User: The target is an MmcQ/YjbR family DNA-binding protein from Actinomycetota.

Target sequence: MRARELRALCLEFNAAVEEFPFGPETSVFKVLGKMFALSALDGTPLTVNLKCDPDDAIRLREEHPAIAPGYHMNKRHWNTVTVGELPDRMVRELVEDSYDLVVAGLPRAERLRLDRG

Starting binder: QSDEAFEQALELLAEEVEEMAEDLTEEEVDEEFEEFMELFRPTYNAEQIAEAEELYQRLKRAYFGRQ

A model of the two together, with the target as the first chain:
């Protein structure tokens, strides 16, 4: 999966937006004000920081060299994924899981806004 | 542009400190924060970095408090 495809994937989710709080080289993808993905899309290798269930994060890191403790992020809840070293389907599942975890943590009123849309 | 981006960056900082404080000791939060600030340093000037660090200290006091 290349950077353009990763960006498109992140933006396919309901209410997903892209912001640049750390300059144009670092994309932050948010749903209703909460980050679910961070990537320096021009980076080599291409990586993305994704939220993950703490138990799944430990298991994934043990099983996949491409998955490491989140860089710049709370390492209990975030992984850094080297995108080119995993099947595209697995990257899509990890991004979706991150989005779903962030949505699940939103206040009830915000979650209801997403269900309507 | 830099004002809006800086406000977004401070929002992320506040969110990360809140998440970290739920799971980590104060010492561990300090270590994670130093790494988090690597995102700020290339983008923001010394006054903005000092403001971010001051916000961090205020949030840390709120979450860990004095005993």
């Amino acid at each position: 999966m290349r950077a353009r495809e990763l960006r498109a994937l992140c933006l396919e989710f309901n209410a997903a937006v892209e912001e640049f709080p750390f300059g144009p080289e670092t994309s932050v993808f948010k749903v209703l004000g909460k980050m679910f993905a961070l990537s320096a899309l021009d980076g080599t290798p291409l990586t993305v920081n994704l939220k993950c269930d703490p138990d799944d994060a430990i298991r994934l890191r043990e099983e996949h060299p491409a998955i490491a403790p989140g860089y710049h992020m709370n390492k209990r809840h975030w992984n850094t994924v080297t995108v080119g070293e995993l099947p595209d389907r697995m990257v899509r599942e990890l991004v979706e899981d991150s989005y779903d975890l962030v949505v699940a943590g939103l206040p009830r009123a915000e979650r209801l806004r997403l269900d309507r849309g | 542009q830099s004002d809006e981006a800086f406000e977004q960056a401070l929002e992320l900082l506040a969110e990360e400190v809140e998440e970290m404080a739920e799971d980590l000791t104060e010492e561990e939060v300090d270590e994670e924060f130093e790494e988090f600030m690597e995102l700020f340093r290339p983008t923001y000037n010394a006054e903005q970095i000092a403001e971010a660090e001051e916000l961090y200290q205020r949030l840390k006091r709120a979450y860990f408090g004095r005993q």

Reply: All structures and outcomes here are computed predictions, not experimental measurements.

User: Binder Glu11 forms a salt bridge with target Lys30. Does the E11D variant hold on as well as the starting design?

Reply: Yes, about as well in the predictions. The shorter Asp makes no steady target contact, so that bridge seems dispensable. The starting design remains the reference.

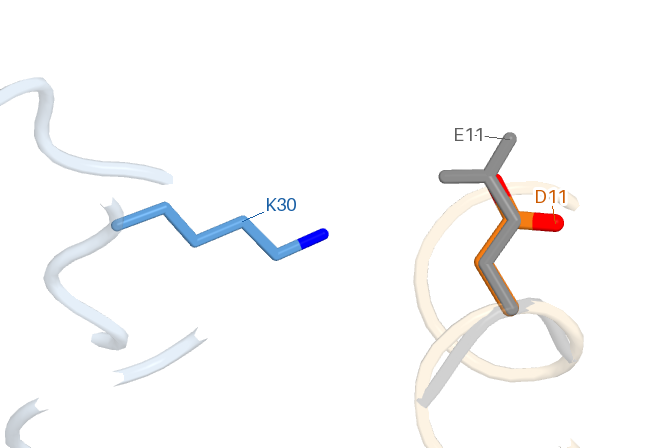
E11D beside target Lys30, with the old side chain gray, the new one orange and target residues blue. Only one of the repeated predictions is pictured each time, with dashes for its possible hydrogen bonds; some don't hold up in repeat predictions, and the text doesn't count them.

User: Binder Glu19 contacts target Lys51, Asn74, His77 and Trp78; Asp23 contacts target Arg76 and His77; Phe40 rests on target Phe22. Does binding rise after E19D, D23E and F40Y?

Reply: No, predicted binding falls. Asp19 pairs with target Lys34 instead, Glu23 loses the target's Arg76, and Tyr40 keeps the ring contact. The acids' lengths may matter, though no swap is isolated.

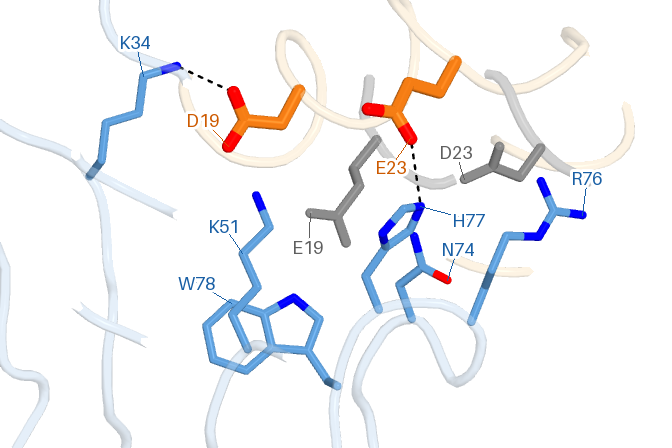
E19D and D23E near target Lys34, Lys51, Arg76 and His77.

User: Binder Glu15 lies against target Lys34. Is E15S a gain-of-binding variant?

Reply: No, it is predicted to be neutral. Ser hydrogen-bonds to that lysine, and contacts gained elsewhere may offset others lost. The reference stays.

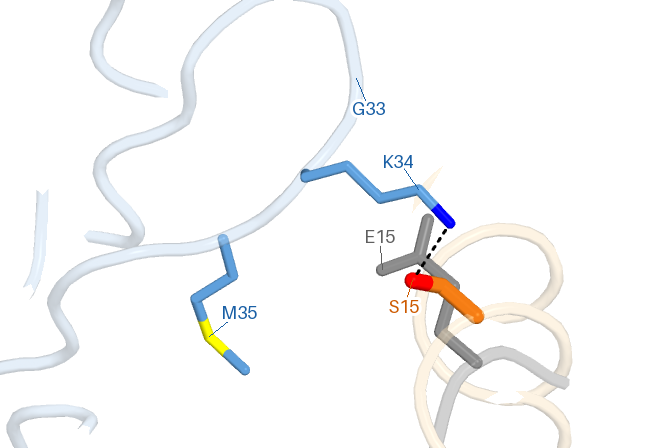
E15S beside target Lys34.

User: Binder Ala5 grazes target Phe20 and Pro21, Asp23 pairs with target Arg76, and Glu32 with target Lys75. Will the target be bound less tightly after A5L, D23W and E32Y?

Reply: Yes, less tightly, by prediction. Leu5 meets target Pro21, Trp23 target His77, and Tyr32 target His72 and Met73. This packing probably cannot replace the lost salt bridges.

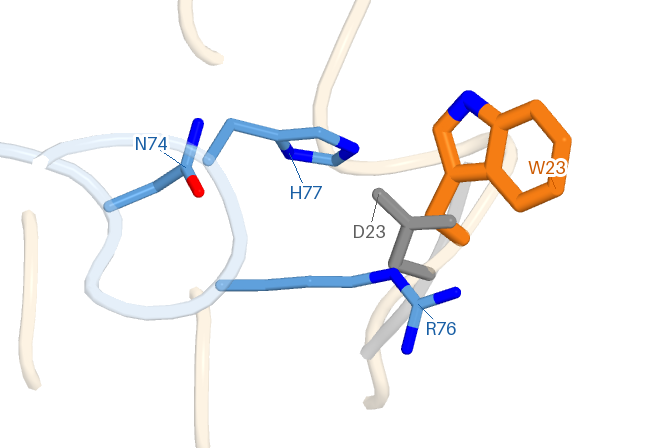
D23W near target Arg76 and His77.

User: Binder Glu38 hydrogen-bonds to target Tyr71 and His72. How does E38I affect the favourability of binding?

Reply: It goes down in the model. Ile touches the histidine, but its side chain cannot hydrogen-bond, which likely explains the drop.

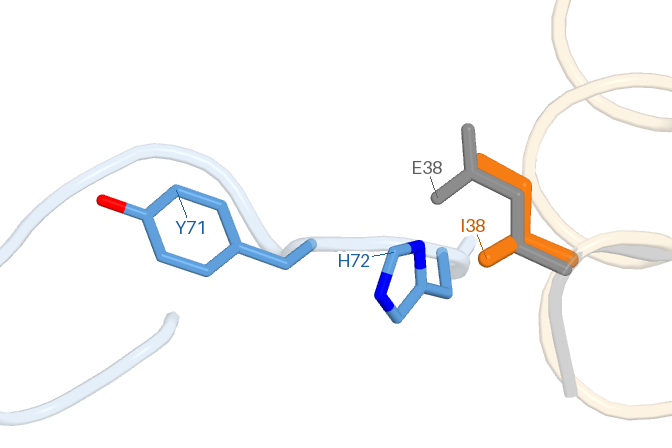
E38I beside target Tyr71 and His72.

User: Binder Glu19 bridges to target Lys51, Met20 leans on target Asn74, and Phe36 brushes target Phe22 and His72. With E19V, M20Q and F36N, does the binder hold on as well?

Reply: No, it is predicted to hold far less well. Gln20 keeps its contact and Asn36 remains peripheral, but Val19 forfeits the bridge and hydrogen bonds, making it the likeliest cause.

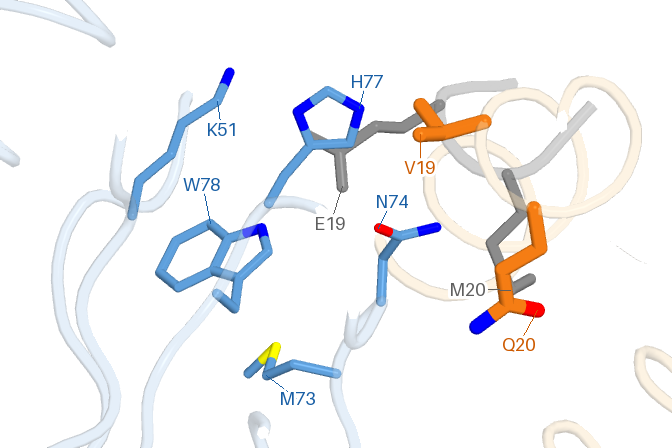
E19V and M20Q near target Lys51, Asn74 and Trp78.

User: Binder Ala9 sits against target Phe22. Determine whether binding rises after A9D.

Reply: No, predicted binding falls sharply, and no reliable complex emerges. A charged group is probably unwelcome so close to that ring.

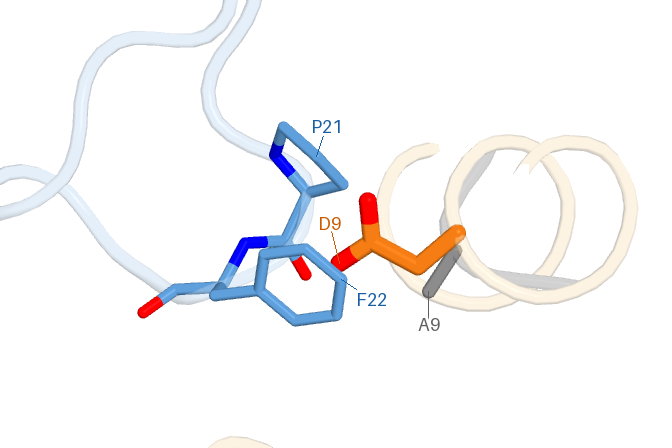
A9D, laid onto the reference pose, beside target Pro21 and Phe22.

User: Binder Glu11 pairs with target Lys30, Glu35 contacts target Tyr71, His72 and Lys75, and Phe40 touches target Phe22. Do E11Q, E35F and F40N bring a gain in binding?

Reply: No, a large loss is predicted, with the binder's placement uncertain. Since the bridge from position 11 seemed dispensable, losing the acid at 35 or the ring at 40 is more suspect.

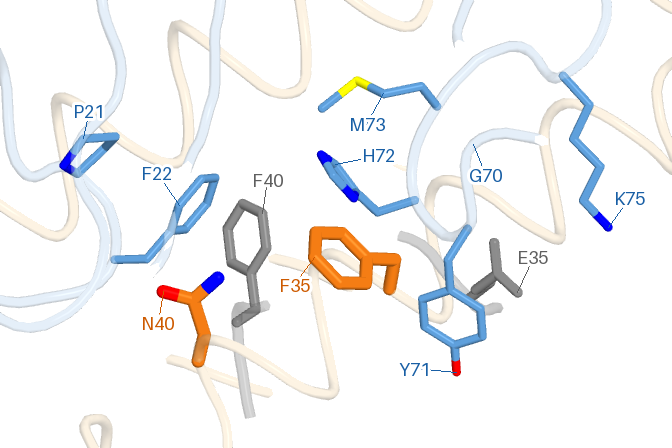
E35F and F40N near target Phe22, His72 and Lys75.

User: Binder Ala5 only skims target Phe20 and Pro21. Will A5I loosen binding?

Reply: Yes, the model expects looser binding. Ile packs against the proline, so the contacts don't explain the result.

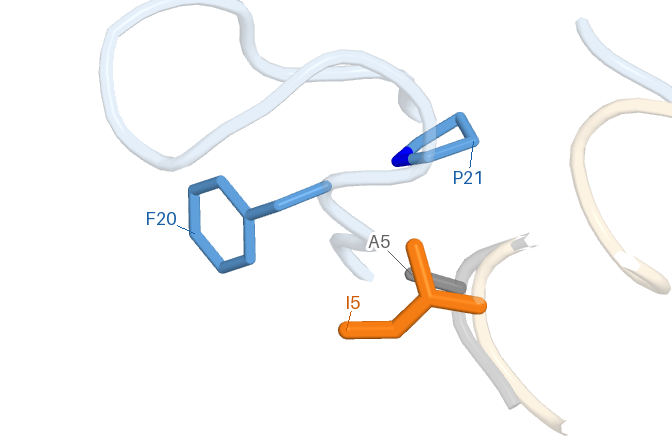
A5I beside target Phe20 and Pro21.

User: Back at binder Glu15, against target Lys34, what does E15Q do to the favourability of binding?

Reply: It goes up in the predictions, and this variant becomes the reference. Gln keeps the lysine contact, packs against target Met35 and hydrogen-bonds to its backbone. The amide can probably donate a bond that Glu cannot, at a distance Ser cannot reach.

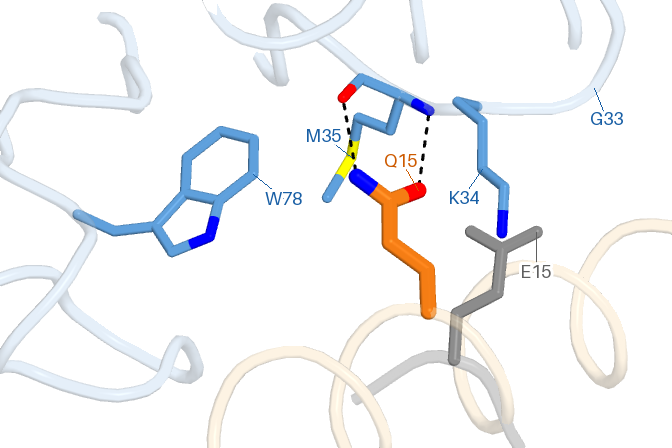
E15Q beside target Lys34 and Met35.

User: Binder Thr43 touches target Phe22. Does the T43L variant hold on as well?

Reply: No, its predicted hold is weaker. Leu still meets the ring, but binder Gln15 loses target Met35, so the added bulk may shift the binder.

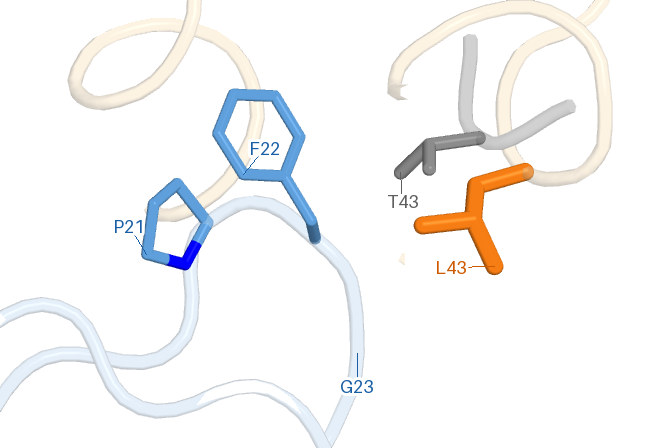
T43L beside target Phe22.

User: Binder Gln1 has no steady contact, Glu19 engages target Lys51, Asn74, His77 and Trp78, and Glu32 touches target Asn74. Does binding rise with Q1K, E19Y and E32H?

Reply: No, computed binding falls steeply. Lys1 stays free and His32 contacts target Met73 and Asn74, while Tyr19 merely rests on target Lys51. Again, the missing acid at 19 is a plausible cause.

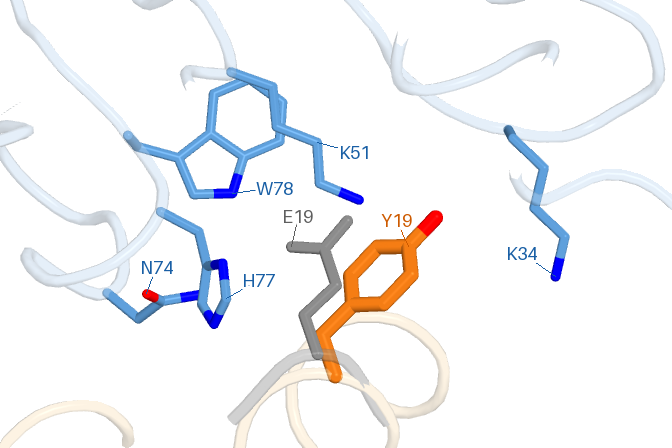
E19Y near target Lys51, Asn74, His77 and Trp78.

User: Binder Glu35 touches target His72 and pairs with target Lys75. Should E35D count as a gain-of-binding variant?

Reply: Yes, it gains predicted binding and becomes the reference, keeping Gln15. Asp retains the salt bridge and hydrogen-bonds to the histidine's backbone and side chain. The shorter acid apparently fits this loop better.

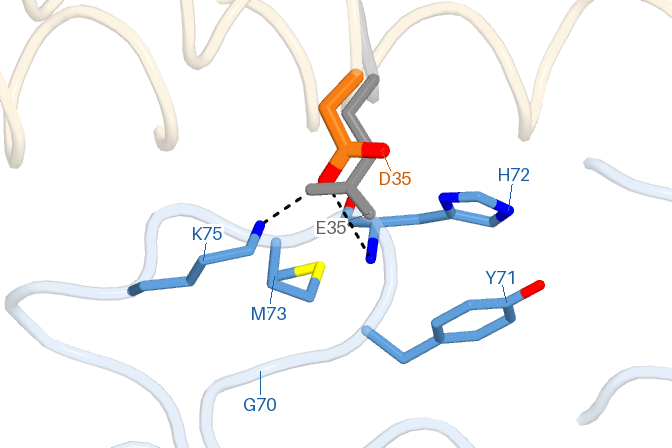
E35D beside target His72 and Lys75.

User: Binder Glu32 touches target Asn74 and holds target Lys75 by a salt bridge and a backbone hydrogen bond. Is binding less tight after E32D?

Reply: Yes, far less tight in the model. Asp keeps only the asparagine contact and seems too short to reach the lysine.

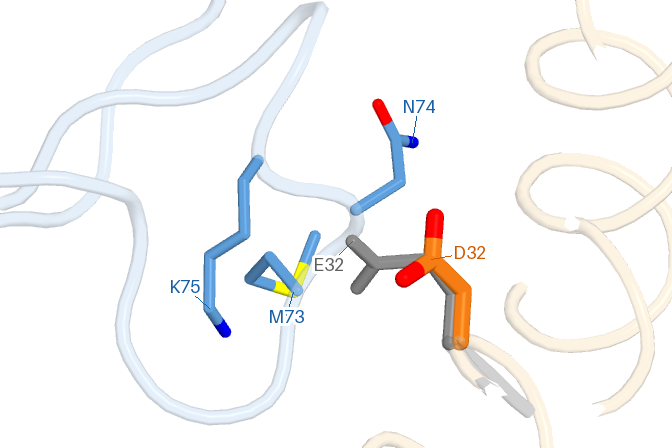
E32D beside target Asn74 and Lys75.

User: Binder Glu19 and Glu32 pair with target Lys51 and Lys75 respectively, and Phe40 meets target Phe22. How do E19R, E32L and F40A affect favourability?

Reply: It drops greatly in the predictions, which find no dependable arrangement. Charge reversal beside a lysine, a missing acid and a missing ring could each contribute.

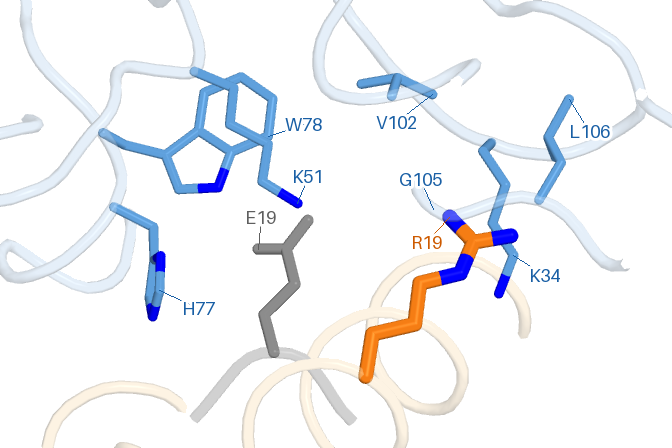
E19R, laid onto the reference pose, near target Lys34, Lys51 and Trp78.

User: Binder Leu12 touches target Phe22, Val28, Lys30 and Met35; Glu16 hydrogen-bonds to target Asn74; Thr43 packs and hydrogen-bonds at target Phe22. Does the variant with L12V, E16Q and T43V hold on as well?

Reply: Yes, and even better, by prediction, so all three swaps enter the reference. Val12 keeps target Phe22 and Met35, Gln16 keeps the hydrogen bonds, and Val43 keeps only the packing. Compact nonpolar groups may suit the ring, but the contacts don't clearly explain the gain or single out a swap.

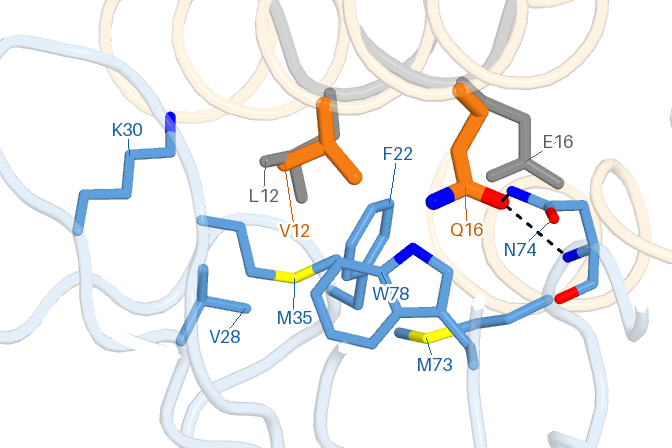
L12V and E16Q near target Phe22, Met35 and Asn74.

User: Binder Glu22 just brushes target His77. Determine whether binding rises after E22H.

Reply: No, predicted binding stays about flat. The new histidine has no lasting contact, suggesting this position contributes little. The reference stands.

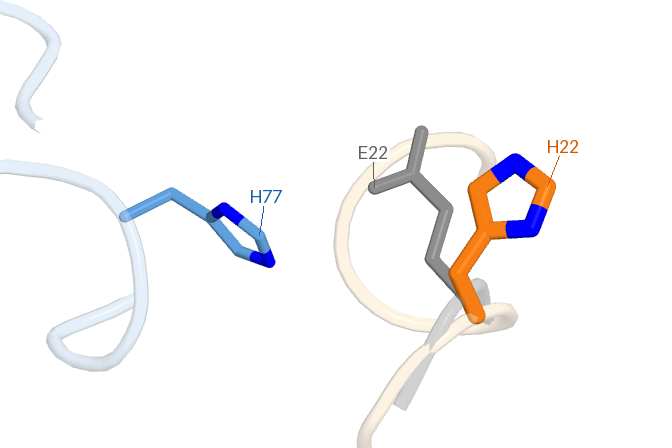
E22H near target His77.

User: Binder Gln1 skims target Phe20, Gly23 and Pro24, Met20 touches target Asn74, and Glu32 pairs with target Lys75. Do Q1N, M20Y and E32R give a gain in binding?

Reply: No, the model predicts a large loss. Asn1 is free and Tyr20 keeps its contact, but Arg32 hardly meets the lysine. Replacing attraction with like charges is the probable cause.

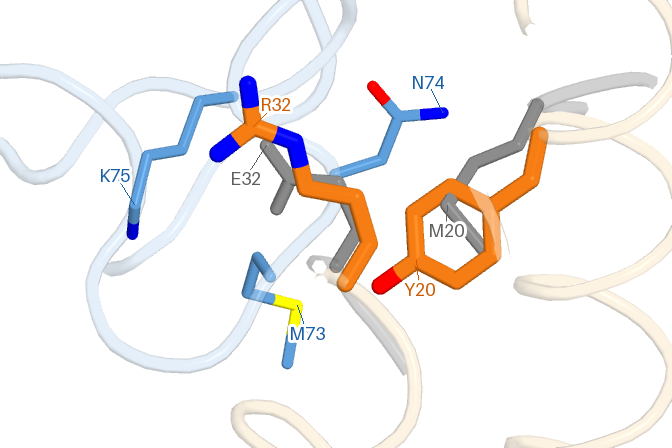
E32R and M20Y near target Asn74 and Lys75.

User: Binder Gln15 touches target Lys34 and Met35, bonding to the latter's backbone. Will the target be bound less tightly after Q15I?

Reply: Yes, less tightly in the predictions. Ile keeps only the lysine contact, and binder Gln16 loses its hydrogen bonds to target Asn74. This supports a role for the amide at 15.

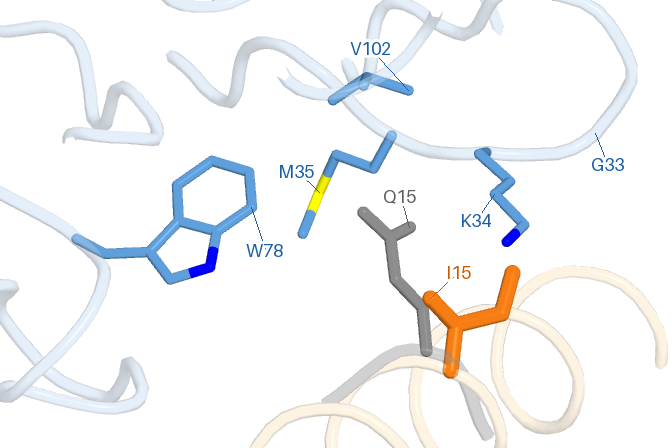
Q15I beside target Lys34 and Met35.

User: Which design is best overall, and what does this target want?

Reply: The best carries L12V, E15Q, E16Q, E35D and T43V. It is predicted to bind far better than the start, with a confidently modelled interface.

Final binder: QSDEAFEQALEVLAQQVEEMAEDLTEEEVDEEFEDFMELFRPVYNAEQIAEAEELYQRLKRAYFGRQ

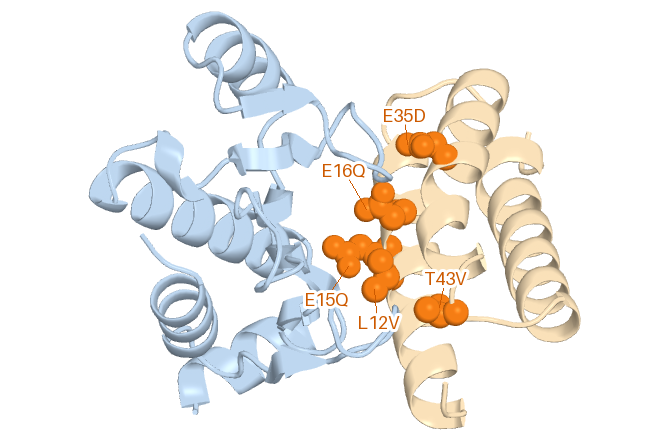
The final complex, with the target pale blue, the binder pale orange and side chains changed from the start as orange spheres.

The predictions favor a nonpolar patch around target Phe22, formed by binder Ala9, Val12, Leu39, Phe40 and Val43. They also favor acids of the appropriate length: binder Glu19 for target Lys51 and Trp78, Asp23 for target Arg76 and His77, Glu32 for target Lys75, and Asp35 for target His72 and Lys75. The case for positions 19 and 23 rests on combined swaps. Binder Gln15 supplies a hydrogen bond to the backbone of target Met35, and Gln16 bonds to target Asn74.

Binder positions 11 and 22 appear more tolerant. The predictions argue against Asp at 9, bulky nonpolar groups at 5 or 43, Ile at 15 or 38, and shortening, removing or reversing the acids at 19 and 32.